The target is a PerC family transcriptional regulator from Pantoea.

Target sequence: MNTEQMILAYLKNYAGLTAAELAKGMKANVRTVREAAKRLVAMGEVYLDTKFRYFLIEEATSIDAEYARLSKLAMALQARNCWSRAATVWLNAMDATAKPRFRDQAVARRRMCMQKAKALRPKPSADAWGGI

Starting minibinder: MSRRERGEAQIALIKAQIESLKELLETGSEEEVRQRADHMLDYYEDMDVSSVTRRQREGLERFMQILREYLRNPELYRRFKRAVQGIDVDRLFA

Predicted structure:
Amino acid sequence: MNTEQMILAYLKNYAGLTAAELAKGMKANVRTVREAAKRLVAMGEVYLDTKFRYFLIEEATSIDAEYARLSKLAMALQARNCWSRAATVWLNAMDATAKPRFRDQAVARRRMCMQKAKALRPKPSADAWGGI
Amino acid sequence: MSRRERGEAQIALIKAQIESLKELLETGSEEEVRQRADHMLDYYEDMDVSSVTRRQREGLERFMQILREYLRNPELYRRFKRAVQGIDVDRLFA
């Protein structure tokens, strides 16, 4: 497997890495990784953001944009202790992406929100159970 | 996209990248900053800047010189940090 293929495989599991982080994780020379990543960017296979982190192109799609929007909304609800509503937003975020990594993230975050909501009983998605 | 629109988008990206470096200087290690500076210099040296203005190319070259000076003398980290934090990106690319 050449360096370009290794970068693509690595980014599938570890999105948003710098060239130095990729090189460390791959146990490869950073200059070699940077040159290979440059070719992947030119071919449209990866994206380099303003923080010089590499992402697979599919992670920058409109589906990922909707996921990003919904995840931001869910985190804002979490900050206000609206755990049941945040859990619902994470479910919608899961449906907004086809990428297994982000779907797994949304599932895990929804589960955490539901656990927090249960711990705060009675703050589920309905107010029927009153709070302590 | 027109040549003017490409140049404007390119400068906006460079401004955002400089602002990101300022954030890294506040939150990152010296090694992270050195790696970023090295990557930024490599990136800008290969950049096609035919769509930006002469003054904007001069602004980029001034920033690249700051990166080069630091990368040649990494012991000047605090001077580099002060120089970068003092950049007004809108004035640099005016």
């Amino acid at each position: 497997m050449n360096t370009e293929q290794m970068i693509l495989a690595y980014l599938k599991n570890y999105a948003g890495l710098t060239a130095a982080e990729l090189a460390k994780g791959m146990k490869a020379n950073v200059r070699t990784v940077r040159e290979a990543a440059k070719r992947l960017v030119a071919m449209g296979e990866v994206y380099l953001d303003t923080k010089f982190r590499y992402f697979l192109i599919e992670e920058a799609t409109s589906i990922d944009a909707e996921y990003a929007r919904l995840s931001k909304l869910a985190m804002a609800l979490q900050a206000r202790n609206c755990w049941s509503r945040a859990a619902t937003v994470w479910l919608n975020a899961m449906d907004a992406t086809a990428k297994p990594r982000f779907r797994d993230q949304a599932v895990a975050r929804r589960r955490m929100c539901m656990q927090k909501a249960k711990a705060l009983r009675p703050k589920p998605s309905a107010d029927a159970w009153g709070g302590i | 996209m027109s040549r003017r629109e490409r140049g404007e988008a390119q400068i906006a990206l460079i401004k955002a990248q400089i602002e990101s470096l300022k954030e890294l200087l506040e939150t990152g290690s010296e090694e992270e900053v050195r790696q970023r500076a090295d990557h930024m210099l490599d990136y800008y040296e290969d950049m096609d800047v035919s769509s930006v203005t002469r003054r904007q190319r001069e602004g980029l070259e001034r920033f690249m010189q700051i990166l080069r000076e630091y990368l040649r003398n990494p012991e000047l980290y605090r001077r580099f940090k002060r120089a970068v934090q003092g950049i007004d990106v809108d004035r640099l690319f005016a």

Every structure and binding effect described here is computed, not measured.

Hypothetically, would H39I make this binder worse at binding the target or better?

Result: Predicted worse. On the binder's second helix, H39 lies against target R34, L48, F52 and Y54 and hydrogen-bonds to Y54. Isoleucine keeps only F52, and binder R36 loses its hydrogen bond to the target's K51 backbone. New contacts elsewhere do not compensate, suggesting that a flat, polar ring fits better than a branched hydrocarbon. The parent, meaning the best design so far, changes only when a step improves on it, so H39 stays.

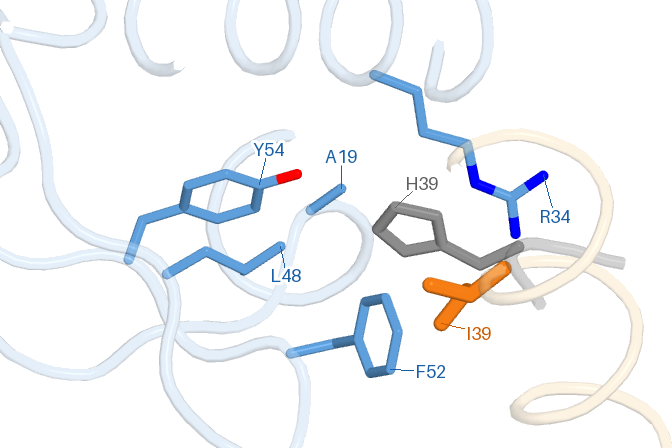
H39I near target R34, L48, F52 and Y54, with the old side chain gray, the new one orange and target residues blue. These views use one predicted model apiece and draw its polar contacts as dashes; some don't hold up in repeat predictions, and the text doesn't count them.

Does binding survive R36P and H39Q intact?

Result: No, predicted binding weakens sharply. Both original residues touch target F52, and the variant cannot be placed reliably. Proline may disturb the second helix, while glutamine gives up the histidine ring.

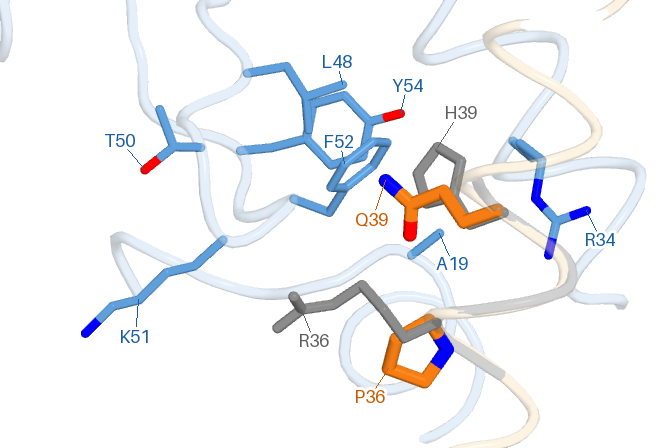
R36P and H39Q overlaid on the parent's pose, near target K51, F52 and Y54.

Is the Q17R, R36S variant predicted to be the better binder?

Result: No, predicted far worse. Q17, on the binder's first helix, normally rests against target T50 and F52. Arginine may crowd that spot, and serine is probably too short to replace binder R36. No dependable complex emerges to distinguish these explanations.

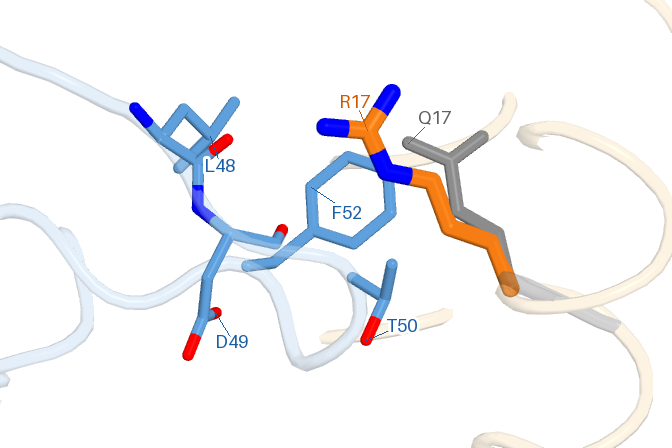
Q17R overlaid on the parent's pose, near target T50 and F52.

Would E23W with D42E weaken binding or strengthen it?

Result: Binding is predicted to strengthen, and both substitutions carry forward. Binder D42 pairs with target K38, whereas the longer E42 forms salt bridges with target R31 and R34, though it remains near the target's negative E35. Binder E23 grazes target K51, while W23 finds no lasting partner. The binder also shifts, and its H39 loses the hydrogen bond to target Y54. The new salt bridges could explain the gain, but this step isolates neither substitution.

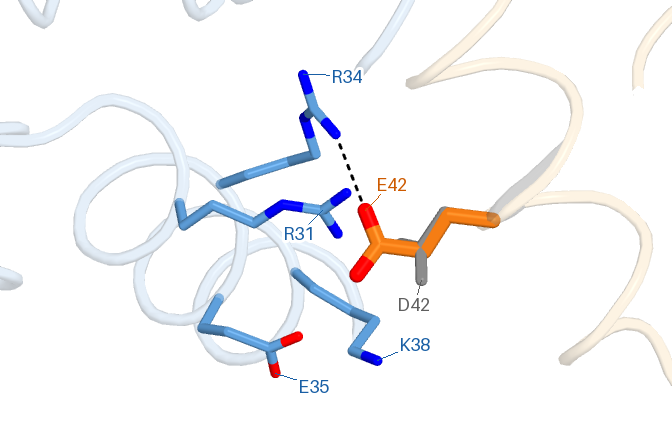
D42E near target R31, R34, E35 and K38, with the old binder overlaid on the new pose.

Does binding hold up under E8F and S20H?

Result: No, it is predicted to fall steeply, leaving no trustworthy arrangement. Phenylalanine cannot preserve the salt bridge from binder E8 to target K116. Histidine adds bulk where binder S20 just brushes target T50 and K51, possibly crowding their loop.

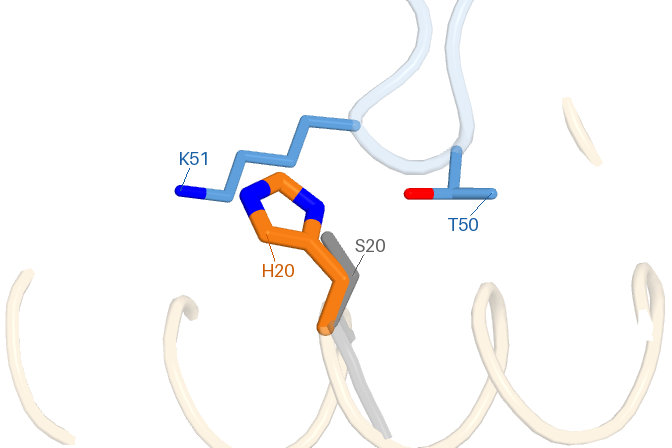
S20H overlaid on the parent's pose, near target T50 and K51.

Do K15W, A16D and S20Y give a better predicted binder?

Result: No, a much worse one. In the parent's first helix, K15 leans on target R111 and A16 on target T50. Two large rings and a new charge may be too much for this surface, though the variant's placement is too uncertain to tell.

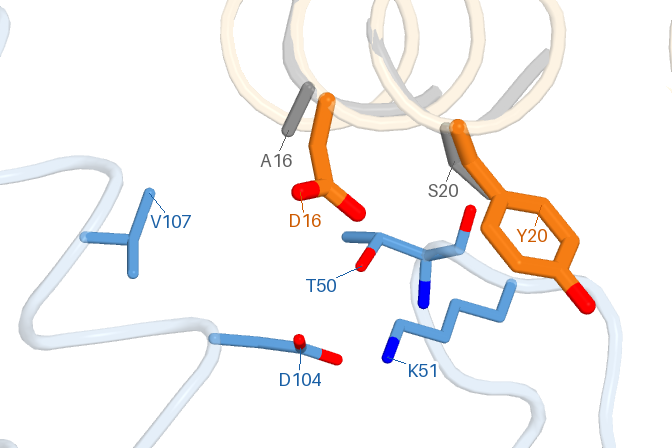
A16D and S20Y overlaid on the parent's pose, near target T50 and K51.

Would K15Q and E42Q hurt binding or help it?

Result: They are predicted to hurt badly, with no reliable fit. Glutamine is about glutamate's size but neutral, so it cannot keep the salt bridges to target R31 and R34. That points toward charge, although altering the contact with target R111 could also matter.

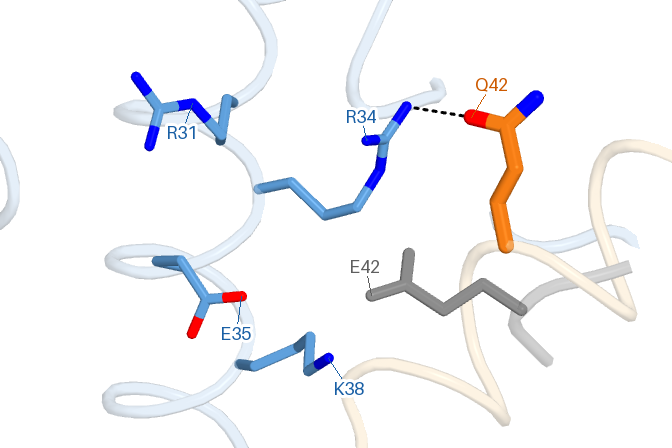
E42Q beside target R31, R34, E35 and K38.

Does binding come through Q17M and S20G intact?

Result: No, modelled binding drops heavily and the binder's position becomes uncertain. Both sites face target T50 in the parent. Methionine removes a polar amide there, and flexible glycine may loosen the binder's first helix.

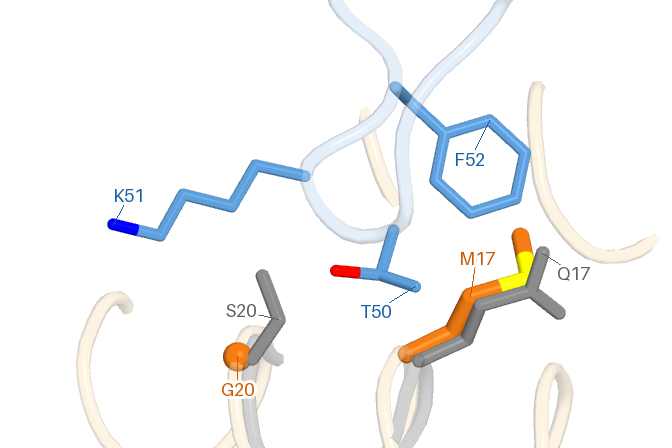
Q17M and S20G overlaid on the parent's pose, near target T50, K51 and F52.

Is the A16T, S20Y, D38E variant expected to beat the parent?

Result: No, it is predicted far worse, without a convincing complex. Threonine and tyrosine enlarge the side chains facing target T50, while glutamate lengthens the binder acid paired with target R34. Tyrosine at binder position 20 again accompanies a loss, but never appears alone.

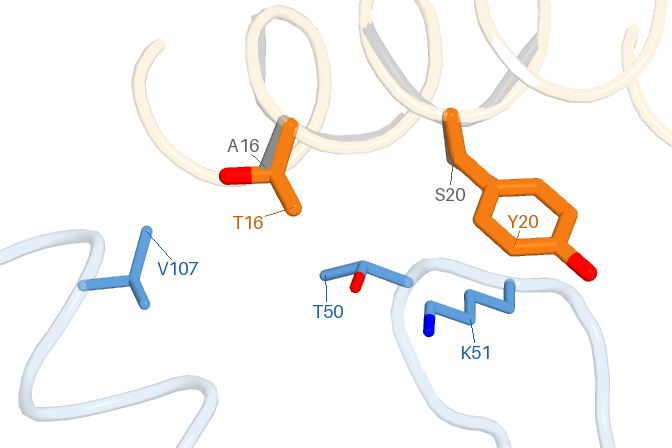
A16T and S20Y overlaid on the parent's pose, near target T50 and K51.

Hypothetically, would Q35D make binding worse or better?

Result: Predicted better, so D35 joins the parent. This second-helix position touches target A20 both before and after, and the binder shifts. The contacts alone do not explain the gain. One possibility is that a shorter, negative side chain suits the neighborhood of the target's arginines.

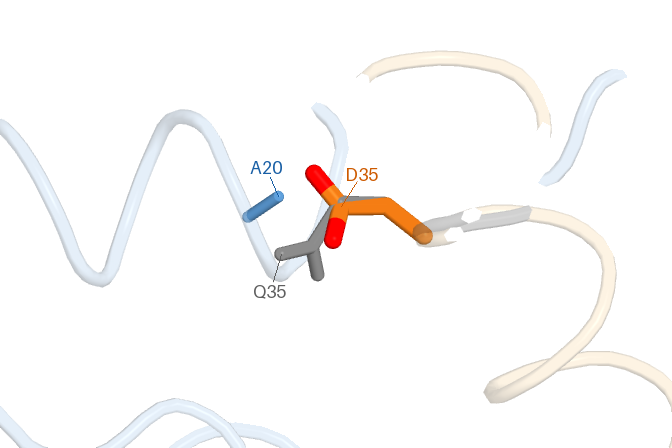
Q35D beside target A20, with the old binder overlaid on the new pose.

Does binding withstand R6Q, D38Y and M40Y?

Result: No, it weakens greatly in the prediction, and no clear fit remains. Binder R6 has no regular target partner, but D38 pairs with target R34 and M40 sits against target F52. Losing that charge and adding bulky rings are the likelier causes.

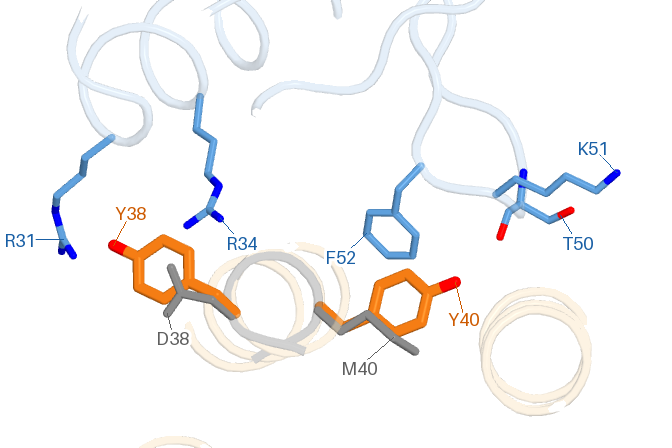
D38Y and M40Y overlaid on the parent's pose, near target R34 and F52.

Is the A16E, S20N, W23E variant predicted to be the better binder?

Result: Yes, predicted better, and all three are kept. Binder A16 and S20 simply rest against target T50 and K51, respectively. Their replacements retain those contacts and add hydrogen bonds: E16 to target T50, and N20 to both its side chain and its backbone. The restored binder E23 only skims target K51. Satisfying the loop's polar groups probably helps, though the credit belongs to the set.

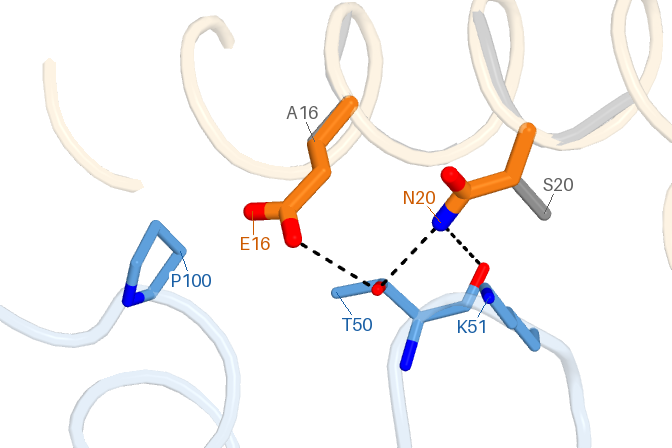
A16E and S20N near target T50 and K51, with the old binder overlaid on the new pose.

Would D38S and H39M leave binding weaker or stronger?

Result: Much weaker, as computed, with no settled placement. Binder D38 now bridges target R31 and R34, which neutral serine cannot do electrostatically. Flexible methionine may also be a poor replacement for the ring against target L48, F52 and Y54.

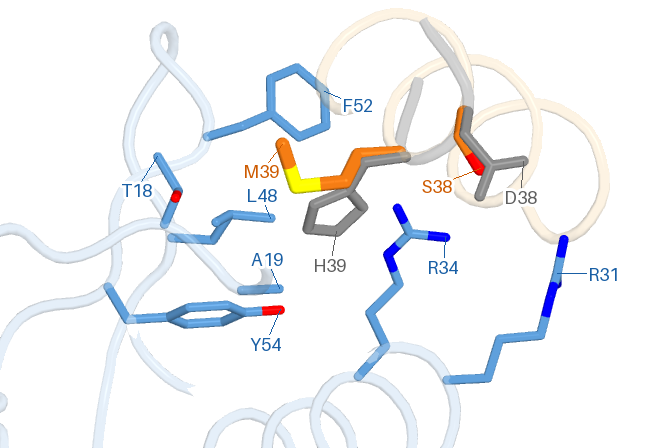
D38S and H39M overlaid on the parent's pose, near target R31, R34, F52 and Y54.

Does binding survive E16S, D35I and R36I?

Result: No, predicted binding deteriorates severely. In the parent, these residues hydrogen-bond to target T50, R34 and K51, respectively, with binder D35 using its backbone. Serine may fall short of the loop, and the isoleucines replace charges with branched hydrocarbons. The new contacts cannot be assigned reliably.

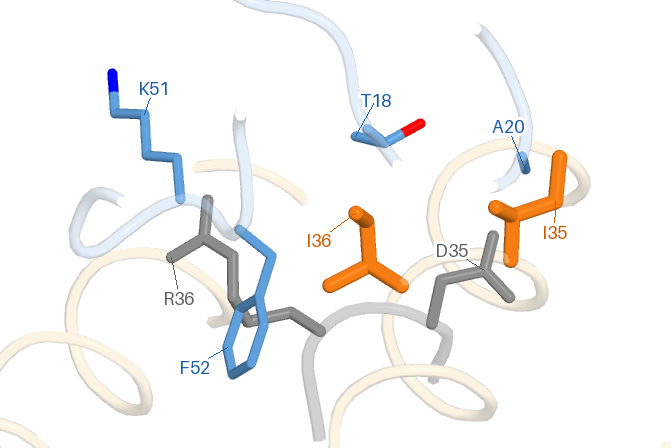
D35I and R36I beside target A20, K51 and F52.

Is the E42D variant predicted to bind better?

Result: No, predicted comparable, so E42 stays. The shorter aspartate loses the salt bridges to target R31 and R34 and remains near target E35. Those bridges therefore seem dispensable in this parent, perhaps because binder D38 already engages both arginines. This cautions against crediting the earlier gain to D42E alone.

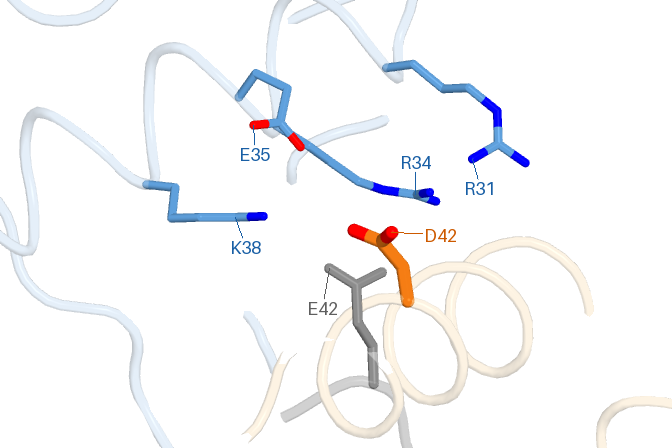
E42D beside target R31, R34, E35 and K38.

Would L13E, E45D and R55S make the binder worse or better?

Result: Predicted far worse, with no credible docking. Binder L13 only grazes target T50, and the other two make no consistent target contact, so the contacts explain little. The substitutions might instead destabilize the binder's own helices.

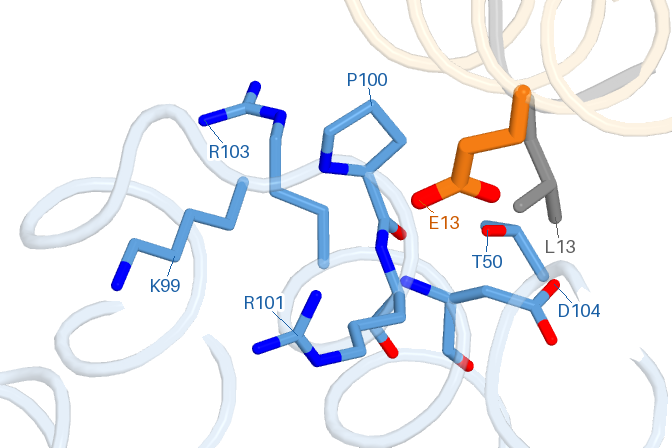
L13E overlaid on the parent's pose, near target T50, P100 and D104.

Does binding stay intact with R36E, H39N and Y43R?

Result: No, the predicted loss is large and the complex is poorly defined. All three original residues gather around target F52, and binder H39 and Y43 also cover target L48. Reversing a charge and removing two rings plausibly dismantles that cover.

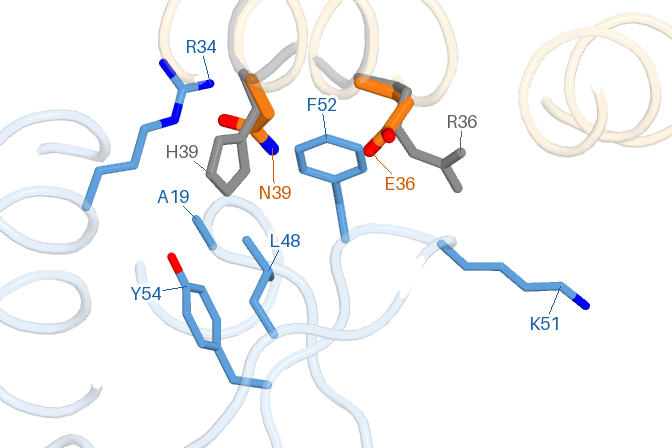
R36E and H39N overlaid on the parent's pose, near target L48, K51 and F52.

Is the M1W, D35V, E42I variant expected to bind better?

Result: No, predicted far worse, and it has no dependable position. Binder M1 makes no stable target contact, so suspicion falls on swapping two acids near target R34 for branched, nonpolar residues.

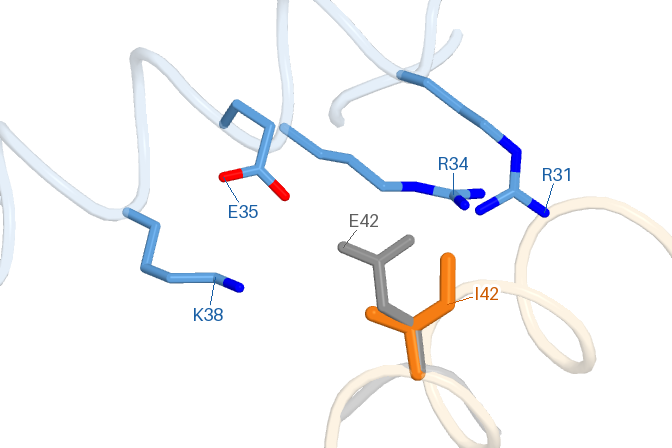
E42I overlaid on the parent's pose, near target R31, R34, E35 and K38.

The best design overall carries A16E, S20N, Q35D and D42E. Its interface is confidently modelled, and it is predicted to bind far better than the start.

Final sequence: MSRRERGEAQIALIKEQIENLKELLETGSEEEVRDRADHMLEYYEDMDVSSVTRRQREGLERFMQILREYLRNPELYRRFKRAVQGIDVDRLFA

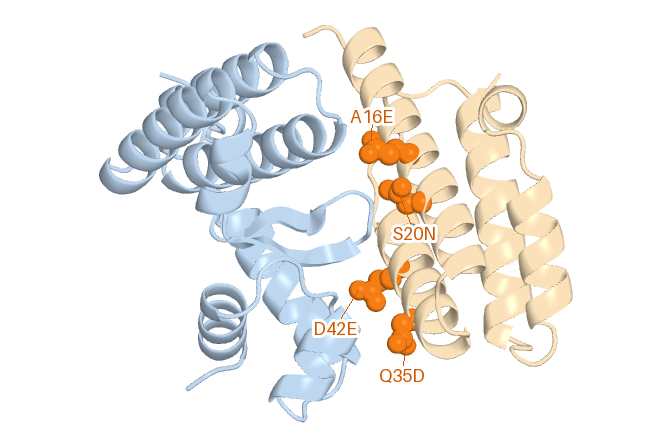
The final complex, with the target pale blue, the binder pale orange and side chains that differ from the start as orange spheres.

The predictions favor a binder that surrounds target F52 with Q17, R36, H39, M40 and Y43. Histidine at position 39 has direct support, outperforming isoleucine in a single substitution. On the binder's first helix, they favor polar side chains that can hydrogen-bond to target T50, as E16 and N20 do.

Along the second helix, they favor acids: D35 beside target A20, D38 against target R31 and R34, either glutamate or aspartate at position 42, and D46 opposite target K38, although that last position is never varied. The changes to avoid, judging from combined substitutions, are neutralizing binder positions 35, 38 or 42, placing rings or glycine at position 20, and disrupting the side chains around target F52.